# Editing a minibinder against a DUF1398 protein

The target was a DUF1398 domain-containing protein from Sordariales.

Target sequence: MQPTTSAAIRAIWEKVHSPKGFPFPSTVAALVELGVTRYRADYTANTVTAYLDATGETDVAPLTVKHEGTAGKQWSLSGLRAAIQAAQAGVGNYHDFSTAAVEAGVAEYTCFIAGKKVVYFGVLGESHTEWFPGAKKD

Starting binder: DRRRENDDLLREILARAYRRAIDRYAERNPGDAAFLARPGDDFIDALVNDDDDAVDAYFSRRGGAPSDNLWELLYLALDLRPR

Predicted structure:
């Protein structure tokens, strides 16, 4: 990966993880411009990984908001949905969201940009799919 | 310092990501065209500088939630990306 591309991706993470945060649609737009096709937050390893699937390149960066993992936490879909709803309403920052997600048993999630969804996983393989607004049409 | 350098980098990326989407949005929404076309860089600056009021004001004449307008720009940007 070009050093300038890695630096740009990490600048996005720094803004997203800052106390004010950054709007999710704008975050995705910036990542797409850099060729990122999906990204994964791992709350056990405390990393965020950007994937450029068209070239097979990756950038593994430390999460600037760190957690002690999910030991002793149980999967709570209602807790996760509440965290997502709060974030969508503009309540709190990424630290607040990630703390609530870990408390709800989320070990990791992957945002699939072209797939227009985020999939959250617990340590036993529990999962929840959250679609981008308007993406899941029936 | 590093935050200012990161913000400058983010501006450049967002300007590239949104330029064609903003132009297409303005073509499809002629009542908004002068507003969006004139302050394209001002809109990007508002996003990067955390100026929520300026971002909201950018879309205030459309109706609907400001977040819906950001999602529309995202979907336009995604449609403009080469496969």
């Amino acid at each position: 990966m070009q050093p300038t591309t890695s630096a740009a991706i990490r600048a996005i993470w720094e803004k997203v993880h800052s106390p004010k945060g950054f709007p999710f649609p704008s975050t995705v737009a910036a990542l797409v411009e850099l060729g990122v096709t999906r990204y994964r937050a791992d709350y056990t390893a405390n990393t965020v990984t950007a994937y450029l699937d068209a070239t097979g390149e990756t950038d593994v960066a430390p999460l600037t908001v760190k957690h002690e993992g999910t030991a002793g936490k149980q999967w709570s879909l209602s807790g996760l949905r509440a965290a997502i709803q709060a974030a969508q309403a503009g309540v709190g920052n990424y630290h607040d969201f990630s703390t609530a997600a870990v408390e709800a048993g989320v070990a990791e999630y992957t945002c699939f940009i072209a797939g227009k969804k985020v999939v959250y996983f617990g340590v036993l393989g529990e999962s929840h799919t959250e679609w981008f607004p308007g993406a899941k049409k029936d | 310092d590093r935050r200012r350098e990161n913000d400058d980098l983010l501006r450049e990326i967002l300007a590239r990501a949104y330029r064609r989407a903003i132009d297409r949005y303005a073509e499809r929404n002629p009542g908004d065209a002068a507003f969006l076309a004139r302050p394209g860089d001002d809109f990007i600056d508002a996003l990067v500088n955390d100026d929520d009021d300026a971002v909201d004001a950018y879309f205030s004449r459309r109706g609907g939630a400001p977040s819906d307008n950001l999602w529309e720009l995202l979907y336009l940007a995604l449609d403009l990306r080469p496969r």

All structures and binding outcomes described here were computed, and none was measured.

## The contact faces of helices 1 and 4

The first variant carried L10F/L70G. In the starting binder, which served as the baseline, Leu10 in helix 1 lay against target Lys15 and Phe22, and Leu70 in helix 4 against target Pro23 and Pro25. The predicted verdict was an impaired binder. Phe10 added target Ile12 to its contacts, but Gly70 only grazed Pro25. Uncovering the prolines may have cost more than the new ring supplied. These edits were dropped, as was any set that failed to improve on the baseline.

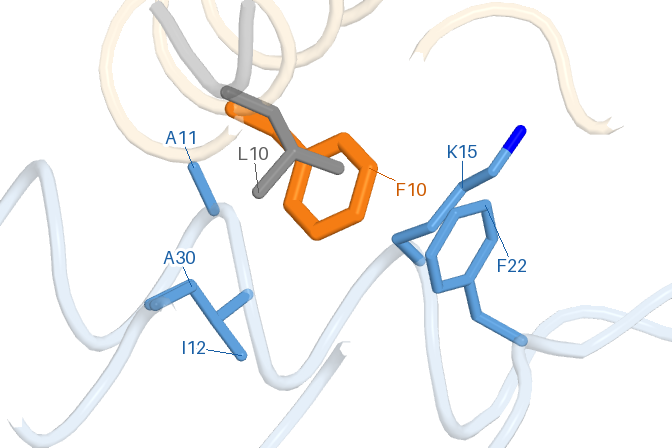
L10F near target Ile12, Lys15 and Phe22, with the old side chain gray, the new one orange and target residues blue. Dashes in these pictures mark polar contacts in a single prediction; the text follows the consensus of the predictions, so the two can differ.

In D7W/Y18V/W71I, Asp7 had only brushed target Lys15, Tyr18 had hydrogen-bonded to target Ser26, and Trp71 had touched target Phe24, Pro25, Phe132 and Pro133. Introduced together, the edits impaired predicted binding. None of the new side chains held a steady contact, and the binder shifted. The loss could not be assigned to any one edit.

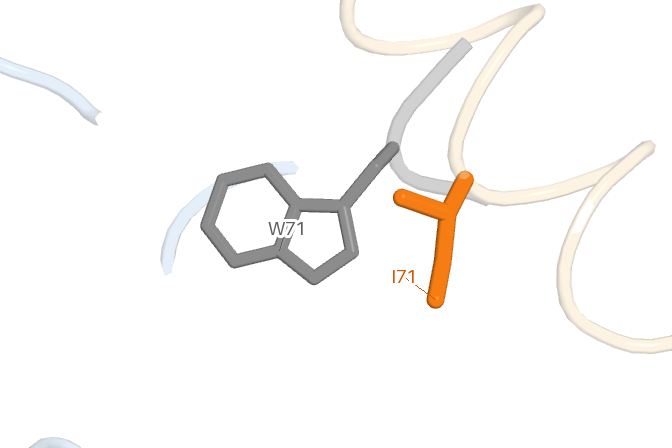
W71I, with the old binder laid onto the new pose and no target residue near enough to draw.

L10I/Y18Q changed the leucine beside target Lys15 and Phe22 and the tyrosine beside target Ser26 and Ala29. This binder roughly matched the baseline in the predictions. Ile10 kept the leucine's partners and reached target Ile12, while Gln18 made no lasting contact. Either the tyrosine's hydrogen bond was dispensable or the isoleucine compensated for it.

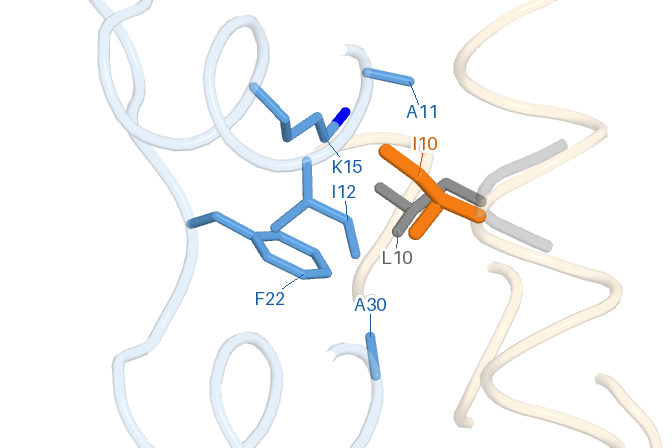
L10I among target Ala11, Ile12, Lys15, Phe22 and Ala30.

I13K/L74M replaced Ile13, which sat among target Ala8, Ala30, Glu33 and Leu34, and Leu74, which covered target Pro25, Val28 and Ala29. The pair greatly weakened predicted binding, and the binder could not be placed reliably. Burying a charged lysine in a mostly nonpolar pocket was a plausible cause, although the methionine may have contributed.

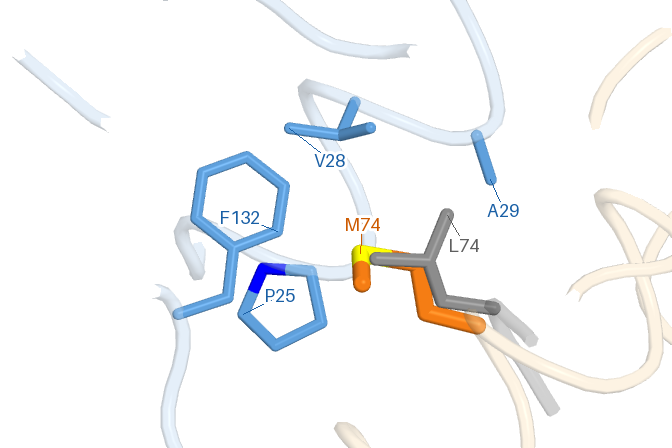
L74M beside target Pro25, Val28, Ala29 and Phe132.

In R2E/Y75Q, Arg2 had formed a salt bridge with target Glu14. Tyr75 had rested against target Lys116 and Phe132 and hydrogen-bonded to the backbone of Pro133. In the modelled complex, the variant bound less favorably than the baseline. Gln75 kept the hydrogen bond without the ring's packing, and Glu2 lost the salt bridge; either loss could have mattered.

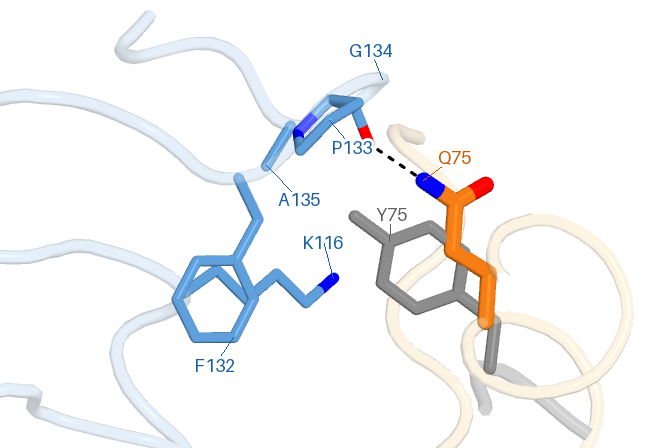
Y75Q beside target Lys116, Phe132 and Pro133.

## Around target Ala29 and Glu33, and the flanking contacts

A17R/Y18R/R81K altered Ala17, which faced target Ala29, its neighbor Tyr18 at target Ser26, and the loop residue Arg81, which bonded to the backbone of target Val32 and paired with Glu33. The predicted consequence was greatly weakened binding. No dependable complex emerged, perhaps because arginine needed far more room than the methyl group of Ala17.

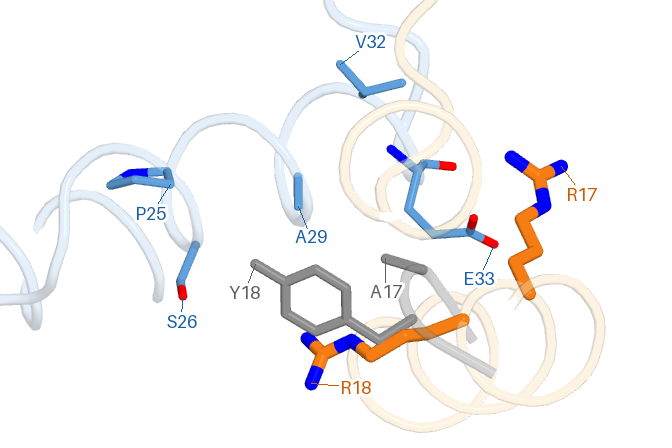
Y18R and A17R laid onto the earlier pose, near target Ser26, Ala29 and Glu33.

A17K/Y75L changed the alanine opposite target Ala29 and the tyrosine at target Lys116, Phe132 and Pro133. The computed verdict was a severely impaired binder, with no trustworthy placement. Lysine may have crowded the opposing helix, and a leucine side chain could not supply the tyrosine's hydrogen bond.

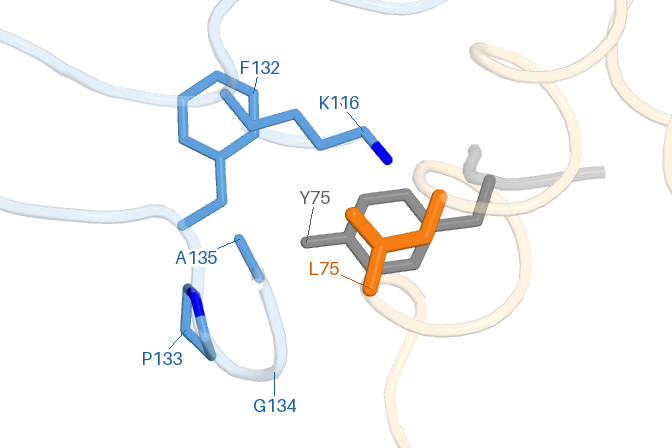
Y75L near target Lys116, Phe132 and Pro133.

In N6H/W71I, Asn6 had touched target Ala11 and hydrogen-bonded to Glu14, while Trp71 had lain among the target's phenylalanine and proline rings. When introduced, these edits had little effect on predicted binding. His6 retained only the Ala11 contact, and Ile71 had no steady partner. The binder shifted, however, bringing Leu9, Tyr75 and Leu78 against target Ala7, Pro133 and Val28, respectively, which may have offset the missing tryptophan.

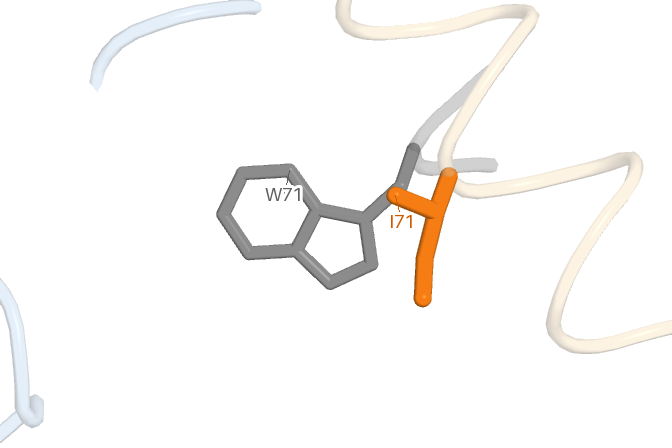
W71I, with the old binder superposed on the new pose and no target residue within drawing range.

A17L/L78I/R81Y involved Ala17 at target Ala29, Leu78 at target Val32, and Arg81 at target Val32 and Glu33. This binder was predicted to underperform the baseline by a wide margin, and its position was uncertain. Leucine is uncharged, so any harm done at position 17 more likely came from size.

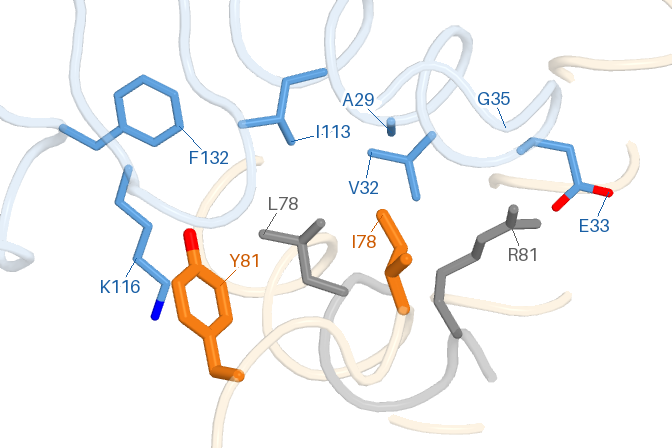
R81Y and L78I laid onto the earlier pose, near target Val32, Glu33 and Lys116.

L10D/R16K/R81Y replaced the leucine at target Lys15 and Phe22 and the arginines that formed salt bridges with target Glu33. The edits sharply weakened predicted binding and left no reliable complex to inspect. A carboxylate would probably have been poorly solvated beside target Phe22, and tyrosine could not replace the charge of Arg81.

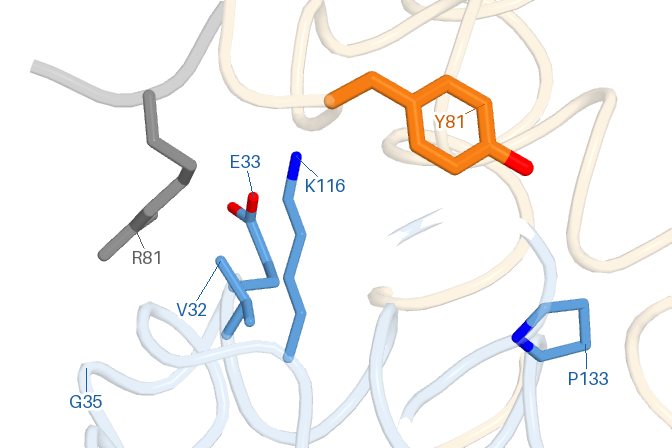
R81Y laid onto the earlier pose, near target Val32, Glu33 and Lys116.

A17L/L47K combined the position facing target Ala29 with Leu47 in helix 2, which only skimmed target Phe22, Pro23 and Ser26. As modelled, the variant bound far less favorably than the baseline and had no well-defined placement. Every enlargement of Ala17 had now accompanied a large loss, suggesting a tight gap between helices, though none had been tested alone.

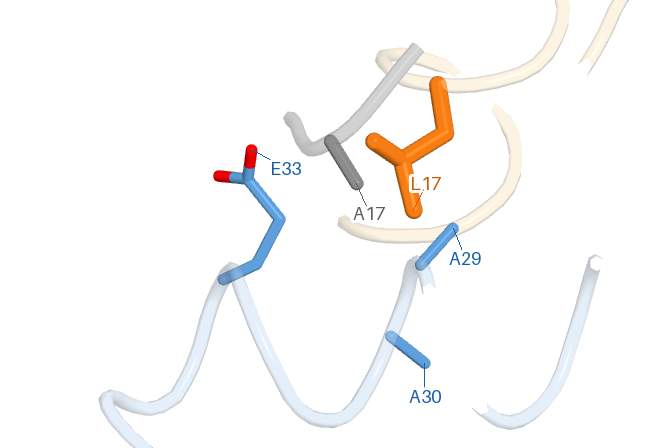
A17L opposite target Ala29, Ala30 and Glu33.

I13K/L74A/L78P changed Ile13, in the pocket by target Ala30 and Leu34, and the helix 4 leucines that covered target Pro25, Val28, Ala29 and Val32. The computed consequence was much weaker binding, again without a credible arrangement. Lysine burial remained a suspect, but alanine also removed nonpolar surface, and proline could have distorted helix 4.

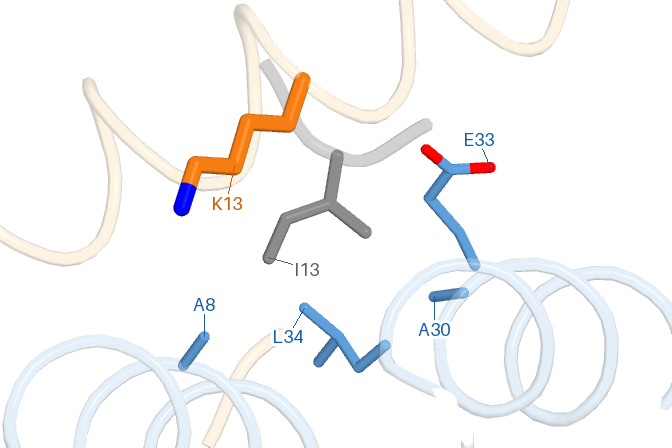
I13K laid onto the earlier pose, among target Ala8, Ala30, Glu33 and Leu34.

## The target's Lys20 loop and the binder's periphery

In L9M/L10F/D52W, Leu9 had lightly touched target Ala7, Ala8 and Ala11, Leu10 had met target Lys15 and Phe22, and Asp52 in helix 3 had paired with target Lys20. The predicted verdict was an impaired binder. Met9 settled against target Ala7 and Ala8, Phe10 reached target Ile12, and Trp52 met target Pro23. This packing apparently did not repay the loss of the salt bridge and of the backbone hydrogen bond from binder Val48 to target Lys15.

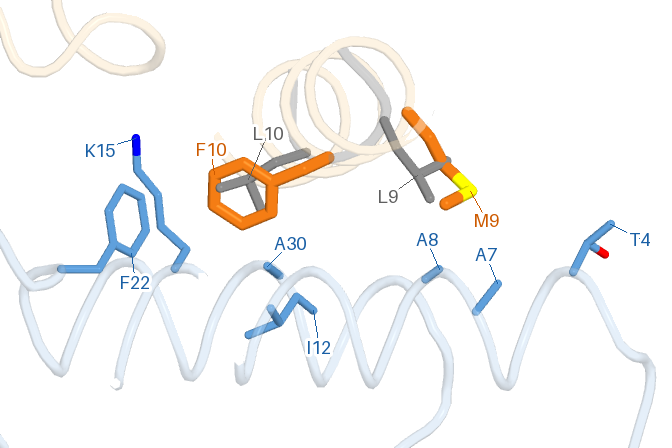
L10F and L9M near target Ala7, Ala8, Ile12, Lys15 and Phe22.

I13V/R20Q/D50N edited the pocket residue Ile13, along with Arg20, which had no steady target partner, and the loop residue Asp50, which paired with target Lys15 and touched Lys20. This binder was predicted to outbind the baseline and took its place. Val13 gave up target Ala8 but kept the rest of the pocket, and Gln20 grazed target Glu33. Asn50 exchanged the salt bridge for a hydrogen bond to the backbone of target Lys20. An amide, which can donate hydrogen bonds, may have suited that loop better than a carboxylate, although its effect was not isolated.

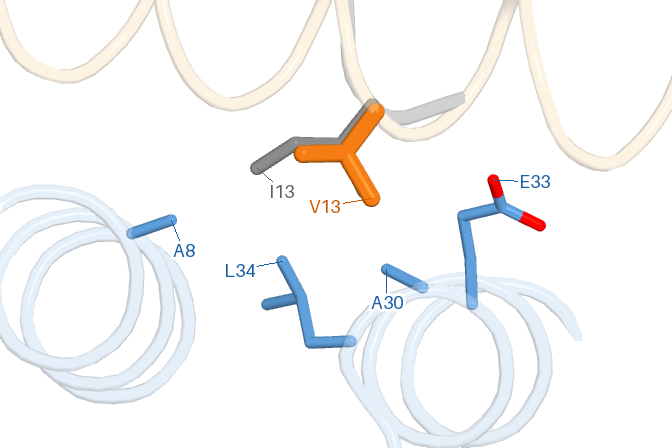
I13V among target Ala8, Ala30, Glu33 and Leu34.

R24G/A77V changed residues in helices 1 and 4 that made no steady target contact. The pair improved predicted binding and joined the baseline. Neither new residue engaged the target, but the binder shifted: Asn50 gained target Phe22, and Trp71 gained target Pro23 and Gln88, while some helix 1 contacts lapsed. The effect was presumably indirect, and the contacts did not reveal its cause.

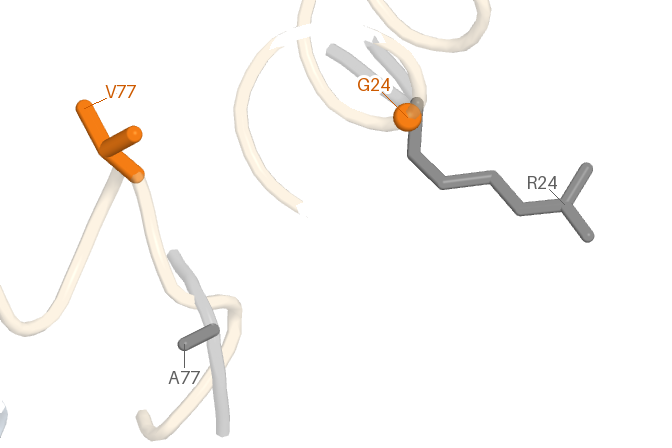
R24G and A77V, with the old binder laid onto the new pose and no target residue close enough to show.

Q20R/N50D restored two starting residues. Gln20 had been grazing target Glu33, while Asn50 had bonded to the backbone of target Lys20 and Gly21 and lain against Phe22 and Pro23. In the modelled complex, the variant bound far less favorably than the baseline. Arg20 and Asp50 formed salt bridges with target Glu33 and Lys15, respectively, but the asparagine's loop contacts vanished and binder Asp7 lost its own bridge to Lys15. At least one of the neutral amides therefore seemed important, more probably Asn50.

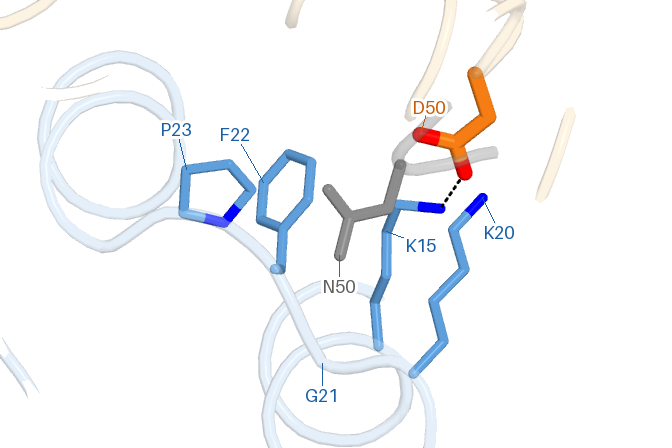
N50D beside target Lys15 and the loop from Lys20 to Pro23.

## Helix 4, the tail and other edge contacts

In D7L/L78R/R83L, Asp7 had paired with target Lys15, Leu78 had come to rest on target Pro25 and Ala29, and Arg83 had just reached target Lys136. The predicted consequence was greatly weakened binding, with no reliable placement. Losing a salt bridge while putting a charge on a nonpolar patch was a likely explanation.

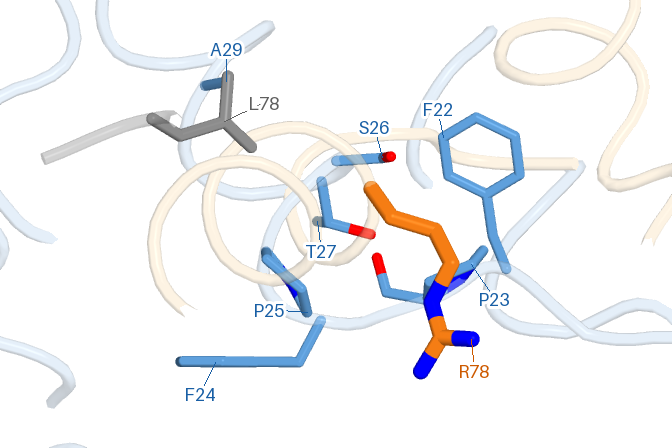
L78R laid onto the earlier pose, near target Pro25, Ser26 and Ala29.

A17G/L47V/R81V shortened Ala17 at target Ala29, Leu47 near target Phe22 and Ser26, and Arg81, which by now only brushed target Lys116, Pro133 and Gly134. The computed verdict was a roughly equivalent binder. The pose shifted, Val47 met target Phe22, and binder Leu14 moved from that ring to target Ala30. Gains and losses seemed to balance, and position 17 apparently tolerated shrinking better than growth.

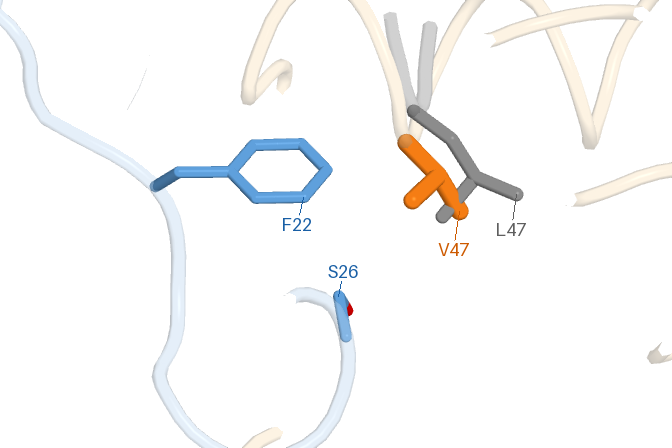
L47V beside target Phe22 and Ser26.

L74N/L78M replaced the leucines lying over target Pro25, of which Leu78 also touched target Ala29. When introduced, the edits impaired predicted binding. Asn74 stayed against Pro25 and bonded to its backbone, while Met78 reached target Ile113, Lys116 and Phe132. The binder shifted and lost the hydrogen bonds from Tyr18 to target Ser26 and from Asn50 to target Gly21, which may have outweighed the new contacts.

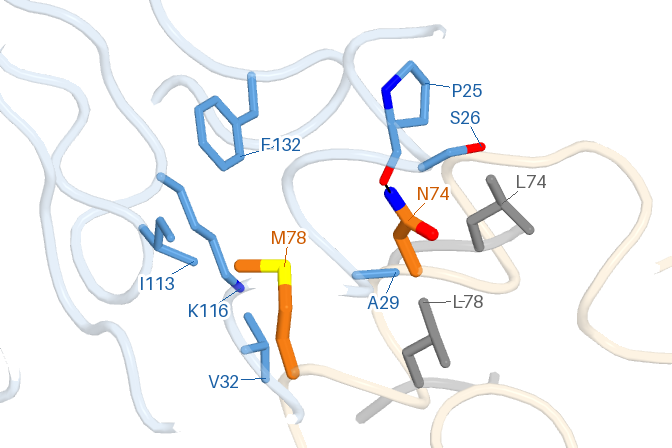
L78M and L74N near target Pro25, Ile113, Lys116 and Phe132, with the old binder laid onto the new pose.

## The whole interface

The best design carried I13V/R20Q/R24G/D50N/A77V. It was predicted to bind far better than the starting binder, and its interface was modelled with confidence.

Final binder: DRRRENDDLLREVLARAYRQAIDGYAERNPGDAAFLARPGDDFIDALVNNDDDAVDAYFSRRGGAPSDNLWELLYLVLDLRPR

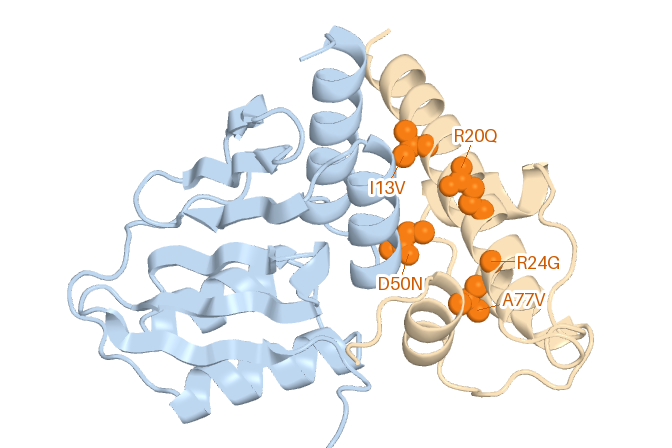
The final complex, with the target pale blue, the binder pale orange and side chains that differ from the start as orange spheres.

The predictions favored a nonpolar face on binder helix 1: leucine or isoleucine at position 10, Leu14 against target Phe22, a compact branched residue at 13, and nothing larger than alanine at 17. Around this face, binder Asn6, Asp7, Arg16 and Tyr18 made polar contacts with target Glu14, Lys15, Glu33 and Ser26, respectively. Neutral amides at 20 and 50 were preferred as a pair, with Asn50 bonding to the backbone of the target loop. On helix 4, aromatic residues at 71 and 75 and leucines at 74 and 78 surrounded target Pro25, although Trp71 had been replaceable in one setting. Gly24 and Val77 helped jointly from outside the interface.

The combinations that fared worst in the predictions put bulk at 17, placed charge at 10, 13 or 78, or restored the charged pair at 20 and 50. Extra salt bridges or packing were no guarantee of improvement when existing backbone hydrogen bonds were lost.